A binder for this site on FliW, a bacterial flagellar assembly factor, has to cover scattered aromatic and aliphatic side chains while satisfying the polar groups between them, including exposed backbone that would otherwise hydrogen-bond to water. All structures and binding outcomes described here came from computational prediction, and none was measured.

Target sequence: MKLTTVRFGEIDIDESRIFDFVLPLIGFDMLKKFVILEPNKETLFKWLQSVEDPGLAFPIISVSNLNFDYTIDLPDNVVEALKITNVESLLVMNITSIPQDDPKGTTINLLAPLVFNIDTQTAGQVVLSGSGYDISYPMFKNN

Starting minibinder, 63 residues: MKLKPLRADNEYTKMPAEEREKVLLKFTELVMKIQNTDDPEELRRLMKELGKFPKSGNRYELV

This is the structural model for those sequences.
């Protein structure tokens, strides 16, 4: 299908790449369908692009490239909603907030990661209640 | 179900922490510029610059 985007122009995507957010993105409950865009393969930042709103995309990263411990305890209801049957199908990404004029002030939402199941093409934003993780964790020290 | 990041053996995980932070900052500056411009030519240039950075990992493992 053809997808119109503000940042990436008109792109052709395979419908099999579209994730259904069965657990909604917080603050965007009406937007259910998203695709992960990486303009170059395996770049550090990717974009979570809404299929329904061409102007809405979130910069996302994987903590696997960062130097700190991050353990995600998925509740049973999340495992059930995403139909998780194996770890190999899971992709976990975190939304970042990048200040318009201060990249050193970039924060990572560690409290509510995005969890994607590639086997079912479902996803959700999961609040790690009681974890103590910061919704606005500073990405850079000494800023 | 407990998960933790599977640390890939890539340039980001191999470099010293101070060097990694500098590379991450340069990457983040590019992403900031991409978010702040509507010029198609500038966007194309910035996307090309992103492609010069090392490849990343994104896997998690069951704890």
């Amino acid at each position: 299908m053809k997808l119109t985007t503000v940042r990436f122009g008109e792109i052709d995507i395979d419908e099999s790449r579209i994730f259904d957010f069965v657990l909604p993105l917080i603050g965007f409950d009406m937007l259910k369908k998203f695709v992960i865009l990486e303009p170059n393969k395996e770049t550090l930042f990717k974009w979570l692009q809404s299929v329904e709103d061409p102007g809405l995309a979130f910069p996302i990263i994987s903590v696997s490239n960062l130097n700190f411990d991050y353990t995600i305890d998925l509740p049973d209801n999340v495992v059930e909603a995403l139909k998780i049957t194996n770890v190999e199908s899971l992709l976990v990404m975190n939304i970042t907030s990048i200040p318009q004029d201060d990249p050193k002030g970039t924060t990572i939402n560690l409290l509510a990661p995005l969890v994607f199941n590639i086997d079912t093409q479902t996803a959700g934003q999961v609040v790690l209640s009681g974890s103590g993780y910061d919704i606005s964790y500073p990405m850079f020290k000494n800023n | 179900m407990k998960l933790k990041p599977l640390r890939a053996d890539n340039e980001y995980t191999k470099m010293p922490a101070e060097e990694r932070e500098k590379v991450l900052l340069k990457f983040t500056e590019l992403v900031m510029k991409i978010q702040n411009t509507d010029d198609p030519e500038e966007l194309r240039r910035l996307m090309k610059e992103l492609g010069k950075f090392p490849k990343s990992g994104n896997r998690y493992e069951l704890v």

Each mutant was built on and compared with the current lead, initially the starting design. Residues belong to the binder unless assigned to the target.

The first mutant combined Y12→F and N58→Q, both in loops. Y12 had rested on target L44, while N58 had touched target L91 and made a backbone hydrogen bond to target S64. Predicted binding was essentially unchanged, and neither edit was kept. F12 additionally reached target N65, and Q58 hydrogen-bonded to target S62 and the target V92 backbone, probably an even exchange of polar contacts.

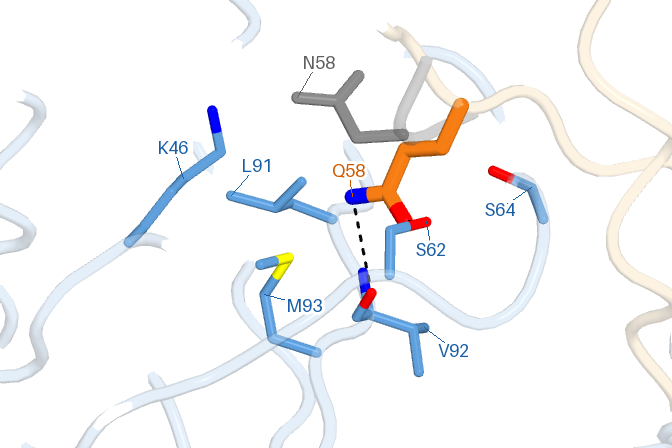
N58→Q, with the old side chain in gray, the new one in orange, and target residues including S62, L91 and V92 in blue. These views use one predicted model apiece and draw its polar contacts as dashes; the discussion ignores those that don't recur across predictions.

K2→L changed a first-strand residue lying against target D73, and Q35→M a first-helix residue contacting target R7 and I98. This mutant was a comparable predicted binder and was set aside. L2 added target T71, while M35 traded its predecessor's partners for target W47 and P59. The nonpolar gain may have merely offset the lost contacts.

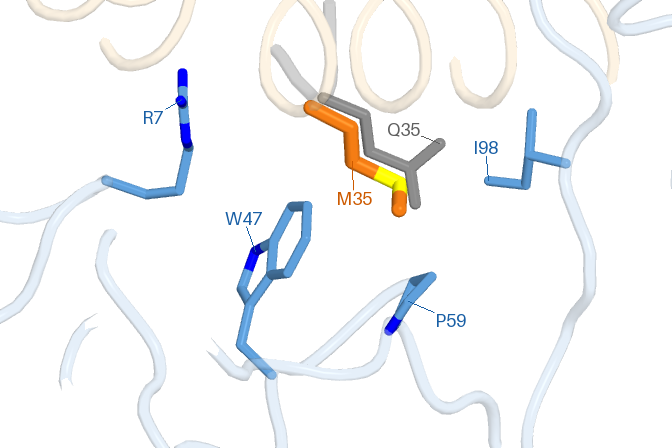
Q35→M among target R7, W47, P59 and I98.

L24→F was paired with P54→L. L24 had nestled among target L44, L66, M139 and F140, whereas P54 had only grazed target E42. A poorer predicted binder resulted. It could not be placed reliably on the target, so no contacts explained the result, although crowding at position 24 or a loop loosened by losing proline was plausible.

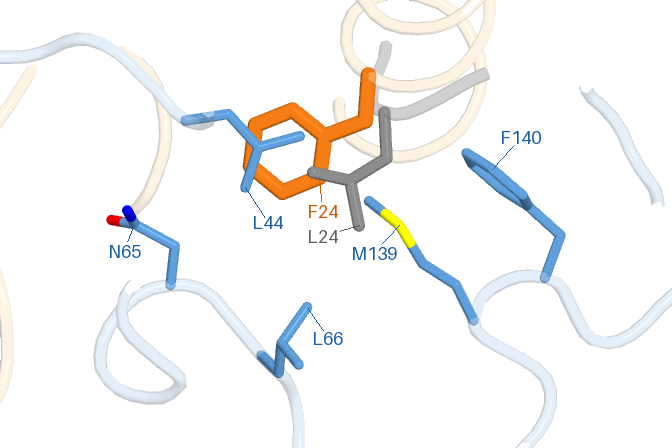
L24→F with target L44, L66, M139 and F140.

Q35→M was then combined with Y60→V, replacing a second-strand tyrosine that had lain against target I72 and V92. The mutant was neither a better nor a poorer predicted binder. M35 reached target W47 and P59 while retaining target R7 and I98, and V60 kept only target V92. Gains and losses may have cancelled.

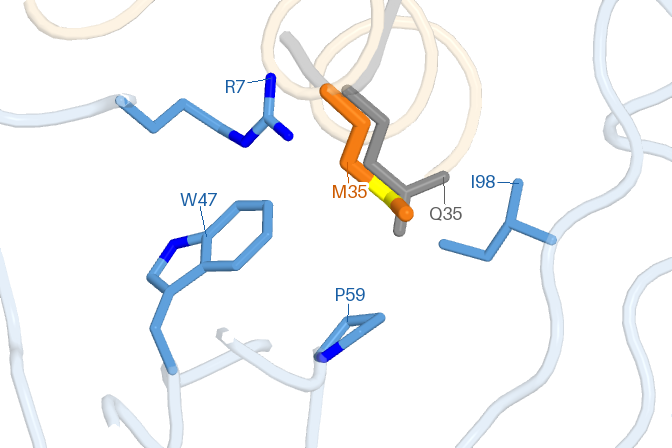
Q35→M beside target R7, W47, P59 and I98.

The same two positions received Q35→M and Y60→M. Again predicted binding held level, and the starting design remained the current lead. M35 met target W47 and P59, and M60 touched target V92 alone. Together, these mutants suggested that position 60 did not require an aromatic ring.

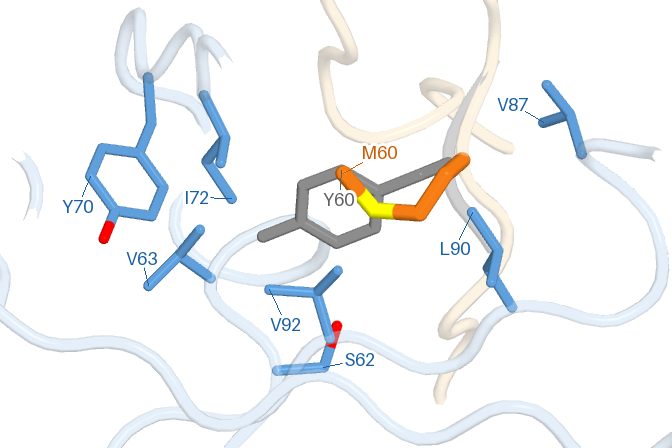
Y60→M near target I72, V87, L90 and V92.

N10→Y replaced a hydrogen-bond partner of target N65, and L25→R a leucine lying across target P103, K104 and F140. The outcome was an equivalent predicted binder, which was not retained. Y10 leaned on target E42, and R25 kept target F140 but approached the like charge of target K104. The contacts did not explain why this was tolerated.

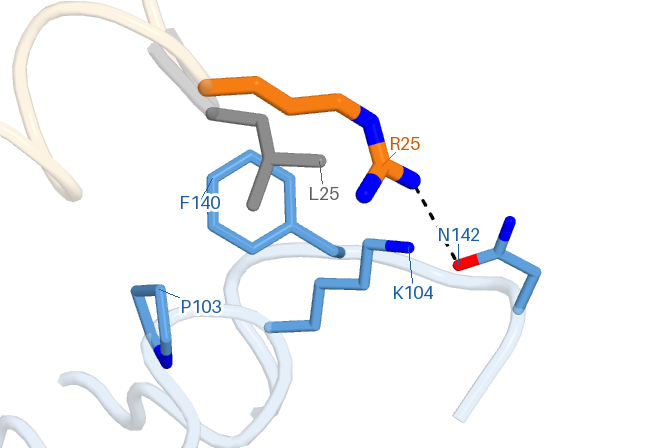
L25→R with target P103, K104 and F140.

F27→V and M47→F altered one residue in each helix. F27 had contacted target L44 and F45, and M47 target F8 and P39. This mutant was a far better predicted binder and became the current lead. V27 preserved both contacts with less bulk, and F47 added target W47 to those of methionine. The I34 backbone gained a hydrogen bond to target R7, which lost its salt bridge with D38. A fuller aromatic cluster or relief of crowding could have been responsible, but neither edit was tested alone.

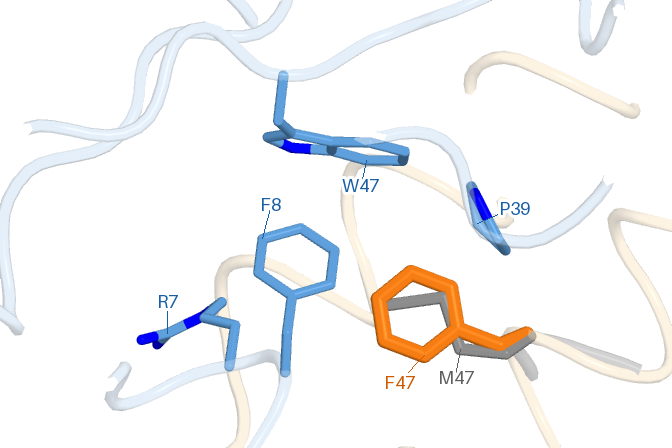
M47→F among target F8, P39 and W47.

The next mutant carried L25→I, L50→Y and G51→E. L25 had spanned target P103, K104 and F140, L50 had touched target W47, and G51 had brushed target N40. It proved a poorer predicted binder. Y50 spread over target P39, T43, F45 and W47, and E51 hydrogen-bonded to target N40, but I25 lost target P103 and L24 lost target L44 and L66. Added bulk on the second helix may have displaced the first.

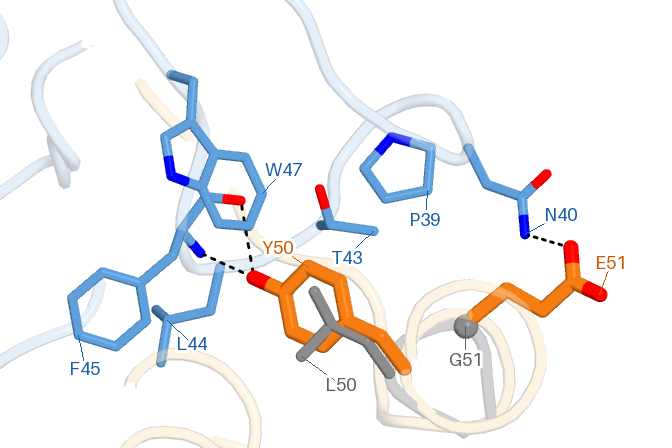
L50→Y and G51→E with target P39, N40, T43, F45 and W47.

R7→E and S56→K changed two loop residues. Binder R7 had hydrogen-bonded to target N67, and S56 to the backbone of target E42 and T43. Predicted binding was far poorer. E7 scarcely reached target N67, while K56 lost the serine's hydrogen bonds and sat near target K46. Lost polar anchoring, perhaps compounded by charge repulsion, was the likely cause.

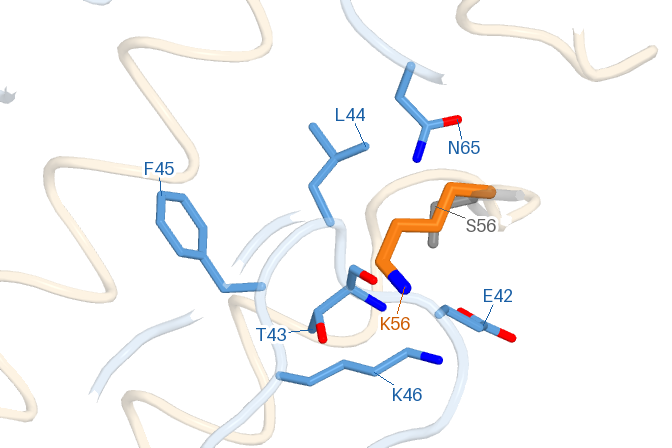
S56→K near target E42, T43, L44, K46 and N65.

L25→F and L50→T revisited the leucine on target P103, K104 and F140 and the leucine on target W47, respectively. The pair gave a better predicted binder and was carried forward. F25 retained the same partners, T50 made only glancing contact, and nearby T28, V31 and Q35 gained target F45, P59 and W47, respectively. The ring may have covered its patch more fully, or the smaller threonine may have let the first helix settle.

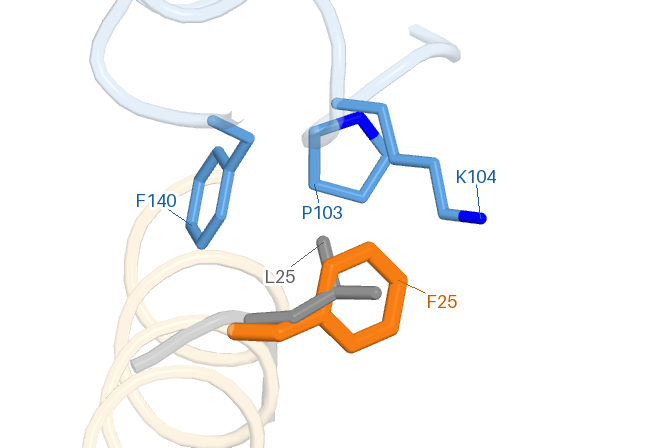
L25→F against target P103, K104 and F140.

K2→R, L3→I and G51→Q came together. K2 had touched target D73, L3 had paired with the target I72 backbone and contacted target L74 and V87, and G51 had skimmed target N40 and T43. The mutant was a poorer predicted binder than the current lead. R2 formed a salt bridge with target D73 and Q51 a hydrogen bond with target N40, while I3 exchanged packing against target V87 for target I72. Exposed polar bonds often repay little of their desolvation cost, and these may not have compensated for altered packing.

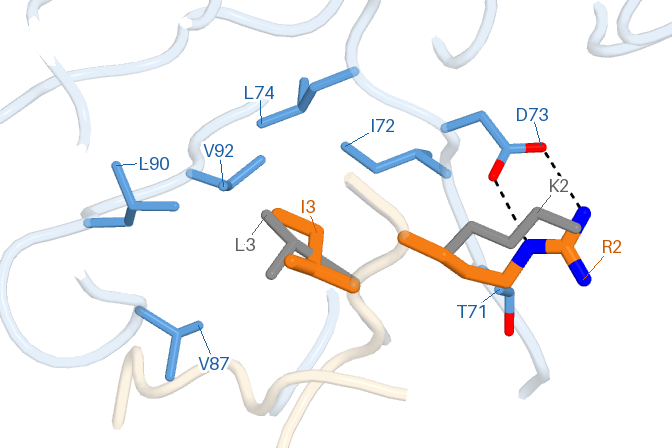
L3→I and K2→R along target I72, D73 and L74, with target V87 also shown.

K2→M, R20→A and S56→E replaced residues that had contacted, in order, target D73, target N67 and the backbone of target E42 and T43. A far poorer predicted binder emerged. M2 still touched target D73, but neither A20 nor E56 held a stable contact. Losing the serine's hydrogen bonds was again a plausible cause, although the other edits could have contributed.

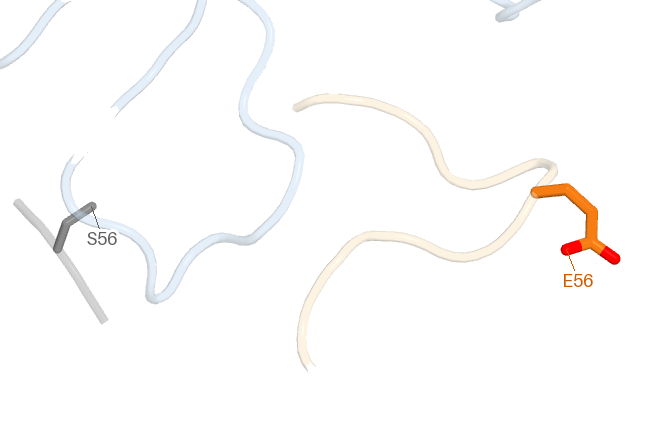
S56→E, with the old binder superimposed on the new pose and no target residue near enough to draw.

Another mutant combined V31→W, D38→Q and G57→S. V31 had faced target F45, W47, P59 and I98, D38 had regained its salt bridge to target R7, and the G57 backbone had bonded to target S64 and N65. It was a better predicted binder and took over as the current lead. W31 gave up target P59 but extended to target P39 and T43, Q38 had no lasting contact, and S57 kept the backbone bonds. Broader burial by the indole or a stiffer loop may have outweighed the lost salt bridge.

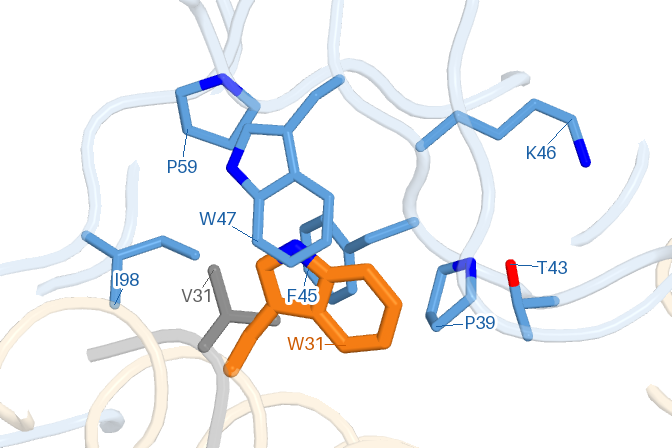
V31→W among target P39, T43, F45, W47 and I98.

L3→F, K4→G and L6→F lay in and just beyond the first strand. L3 had packed against target L74 and V87, whereas K4 had only skirted target Y70 and T71, and L6 target S64. These edits made a poorer predicted binder. F3 added target I84 and L90, and F6 engaged target Y70, I72 and V92, but M1 lost its packing against target L74 and I84. The rings may have shifted the strand, or glycine may have loosened it.

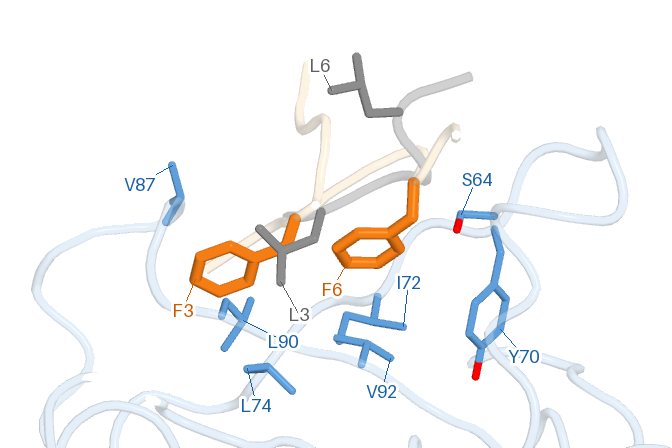
L3→F and L6→F with target Y70, I72, L74, V87, L90 and V92.

In a mutant bearing E21→K, G51→A and E61→G, only E21 had made substantial contact, with target F140. G51 and E61 had been at the fringes of target N40 and V87, respectively. Predicted binding was poorer. K21 largely withdrew from target F140, and the other two contacts stayed marginal. These small changes offered little explanation, although glycine might have weakened the second strand.

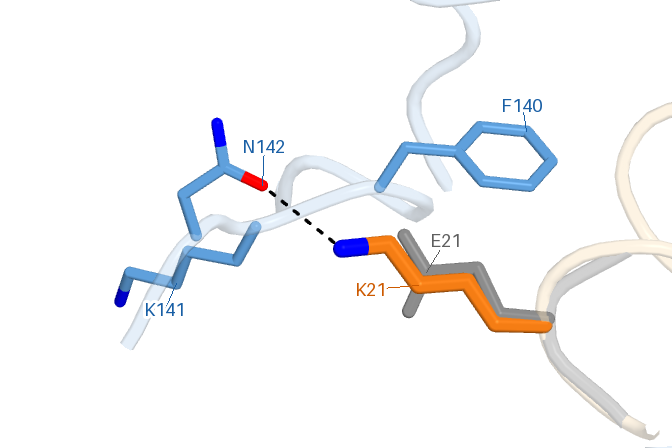
E21→K near target F140, K141 and N142.

K2→R and Y12→F were combined with the reversion S57→G. K2 had contacted target D73, Y12 target L44 and N65, and the S57 backbone target S64 and N65. The combination was a far poorer predicted binder. R2 formed a salt bridge with target D73, and F12 and G57 kept the existing partners, but binder R7 and N10 lost hydrogen bonds to the target backbone. The loops may have rearranged, though the contacts did not account for so large a decline.

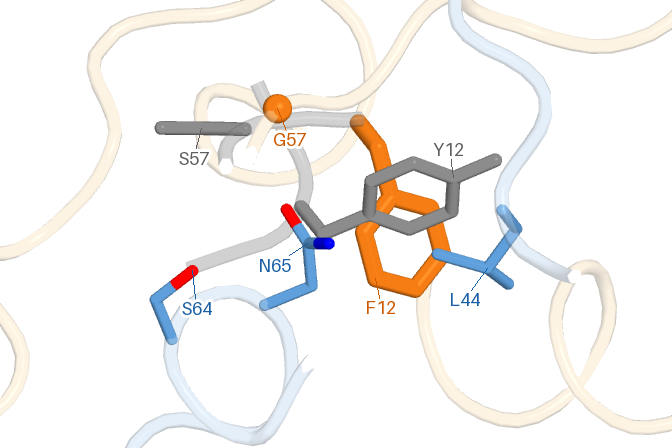
S57→G and Y12→F with target L44, S64 and N65.

R7→P, I34→V and S56→G were also tested together. Binder R7 had contacted target N67 and the target F68 backbone, I34 target R7 and W47, and S56 the backbone of target E42 and T43. This, too, was a far poorer predicted binder. P7 and G56 made only faint contacts, V34 lost target W47, and N10 lost its bonds to target S64 and N65. Disruption of the polar network in both loops seemed the likeliest reason.

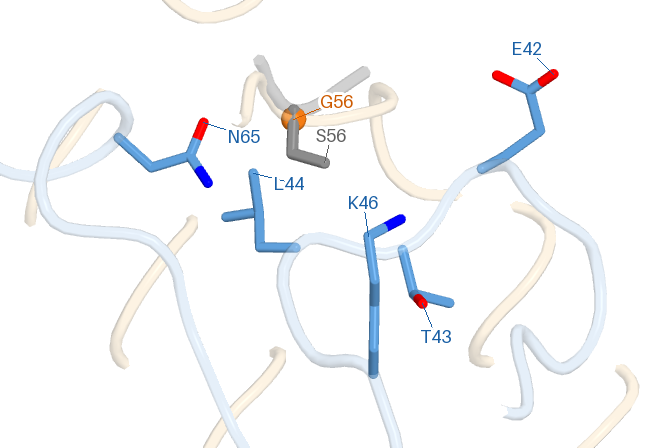
S56→G near target E42, T43, L44 and N65.

The best design overall carried L25→F, F27→V, V31→W, D38→Q, M47→F, L50→T and G57→S. It was a far better predicted binder than the starting design, and its interface was modelled with confidence.

Final sequence: MKLKPLRADNEYTKMPAEEREKVLFKVTELWMKIQNTQDPEELRRLFKETGKFPKSSNRYELV

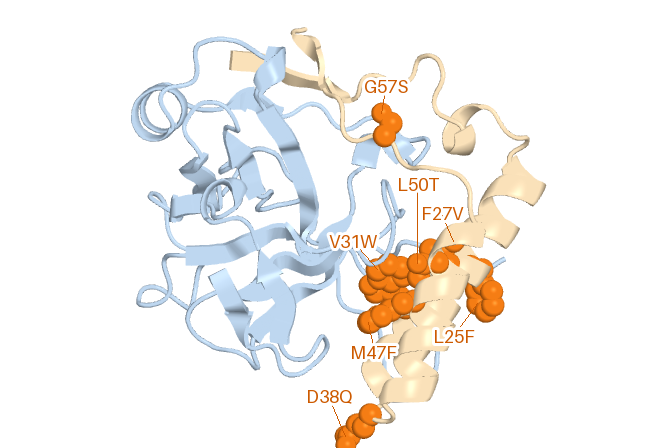
The final complex, with the target in pale blue, the binder in pale orange and side chains that differ from the start as orange spheres.

The predictions favored large aromatic side chains accompanied by compact ones, although individual contributions were never isolated. W31 and F47 shared the surface around target P39 and W47, F25 covered target P103 and F140, and the smaller V27 and T50 sufficed alongside them. Aliphatic residues carried the other main nonpolar contacts: L24 between target L44 and F140, M32 on target I98 and P103, and M1 and L3 on a strand paired with target L74 and I72. Position 60 tolerated valine or methionine, and position 35 methionine.

On the polar surface, the predictions favored serine at position 56 against the backbone of target E42 and T43, with binder R7, N10 and S57 hydrogen-bonding to the target segment from S64 to F68. Every mutant lacking S56 was a far poorer predicted binder, and every one that replaced G51 or put glycine in a strand was a poorer one. The predictions thus argued against those edits, and against adding bulk or exposed salt bridges at the expense of established packing and hydrogen bonds to the target backbone.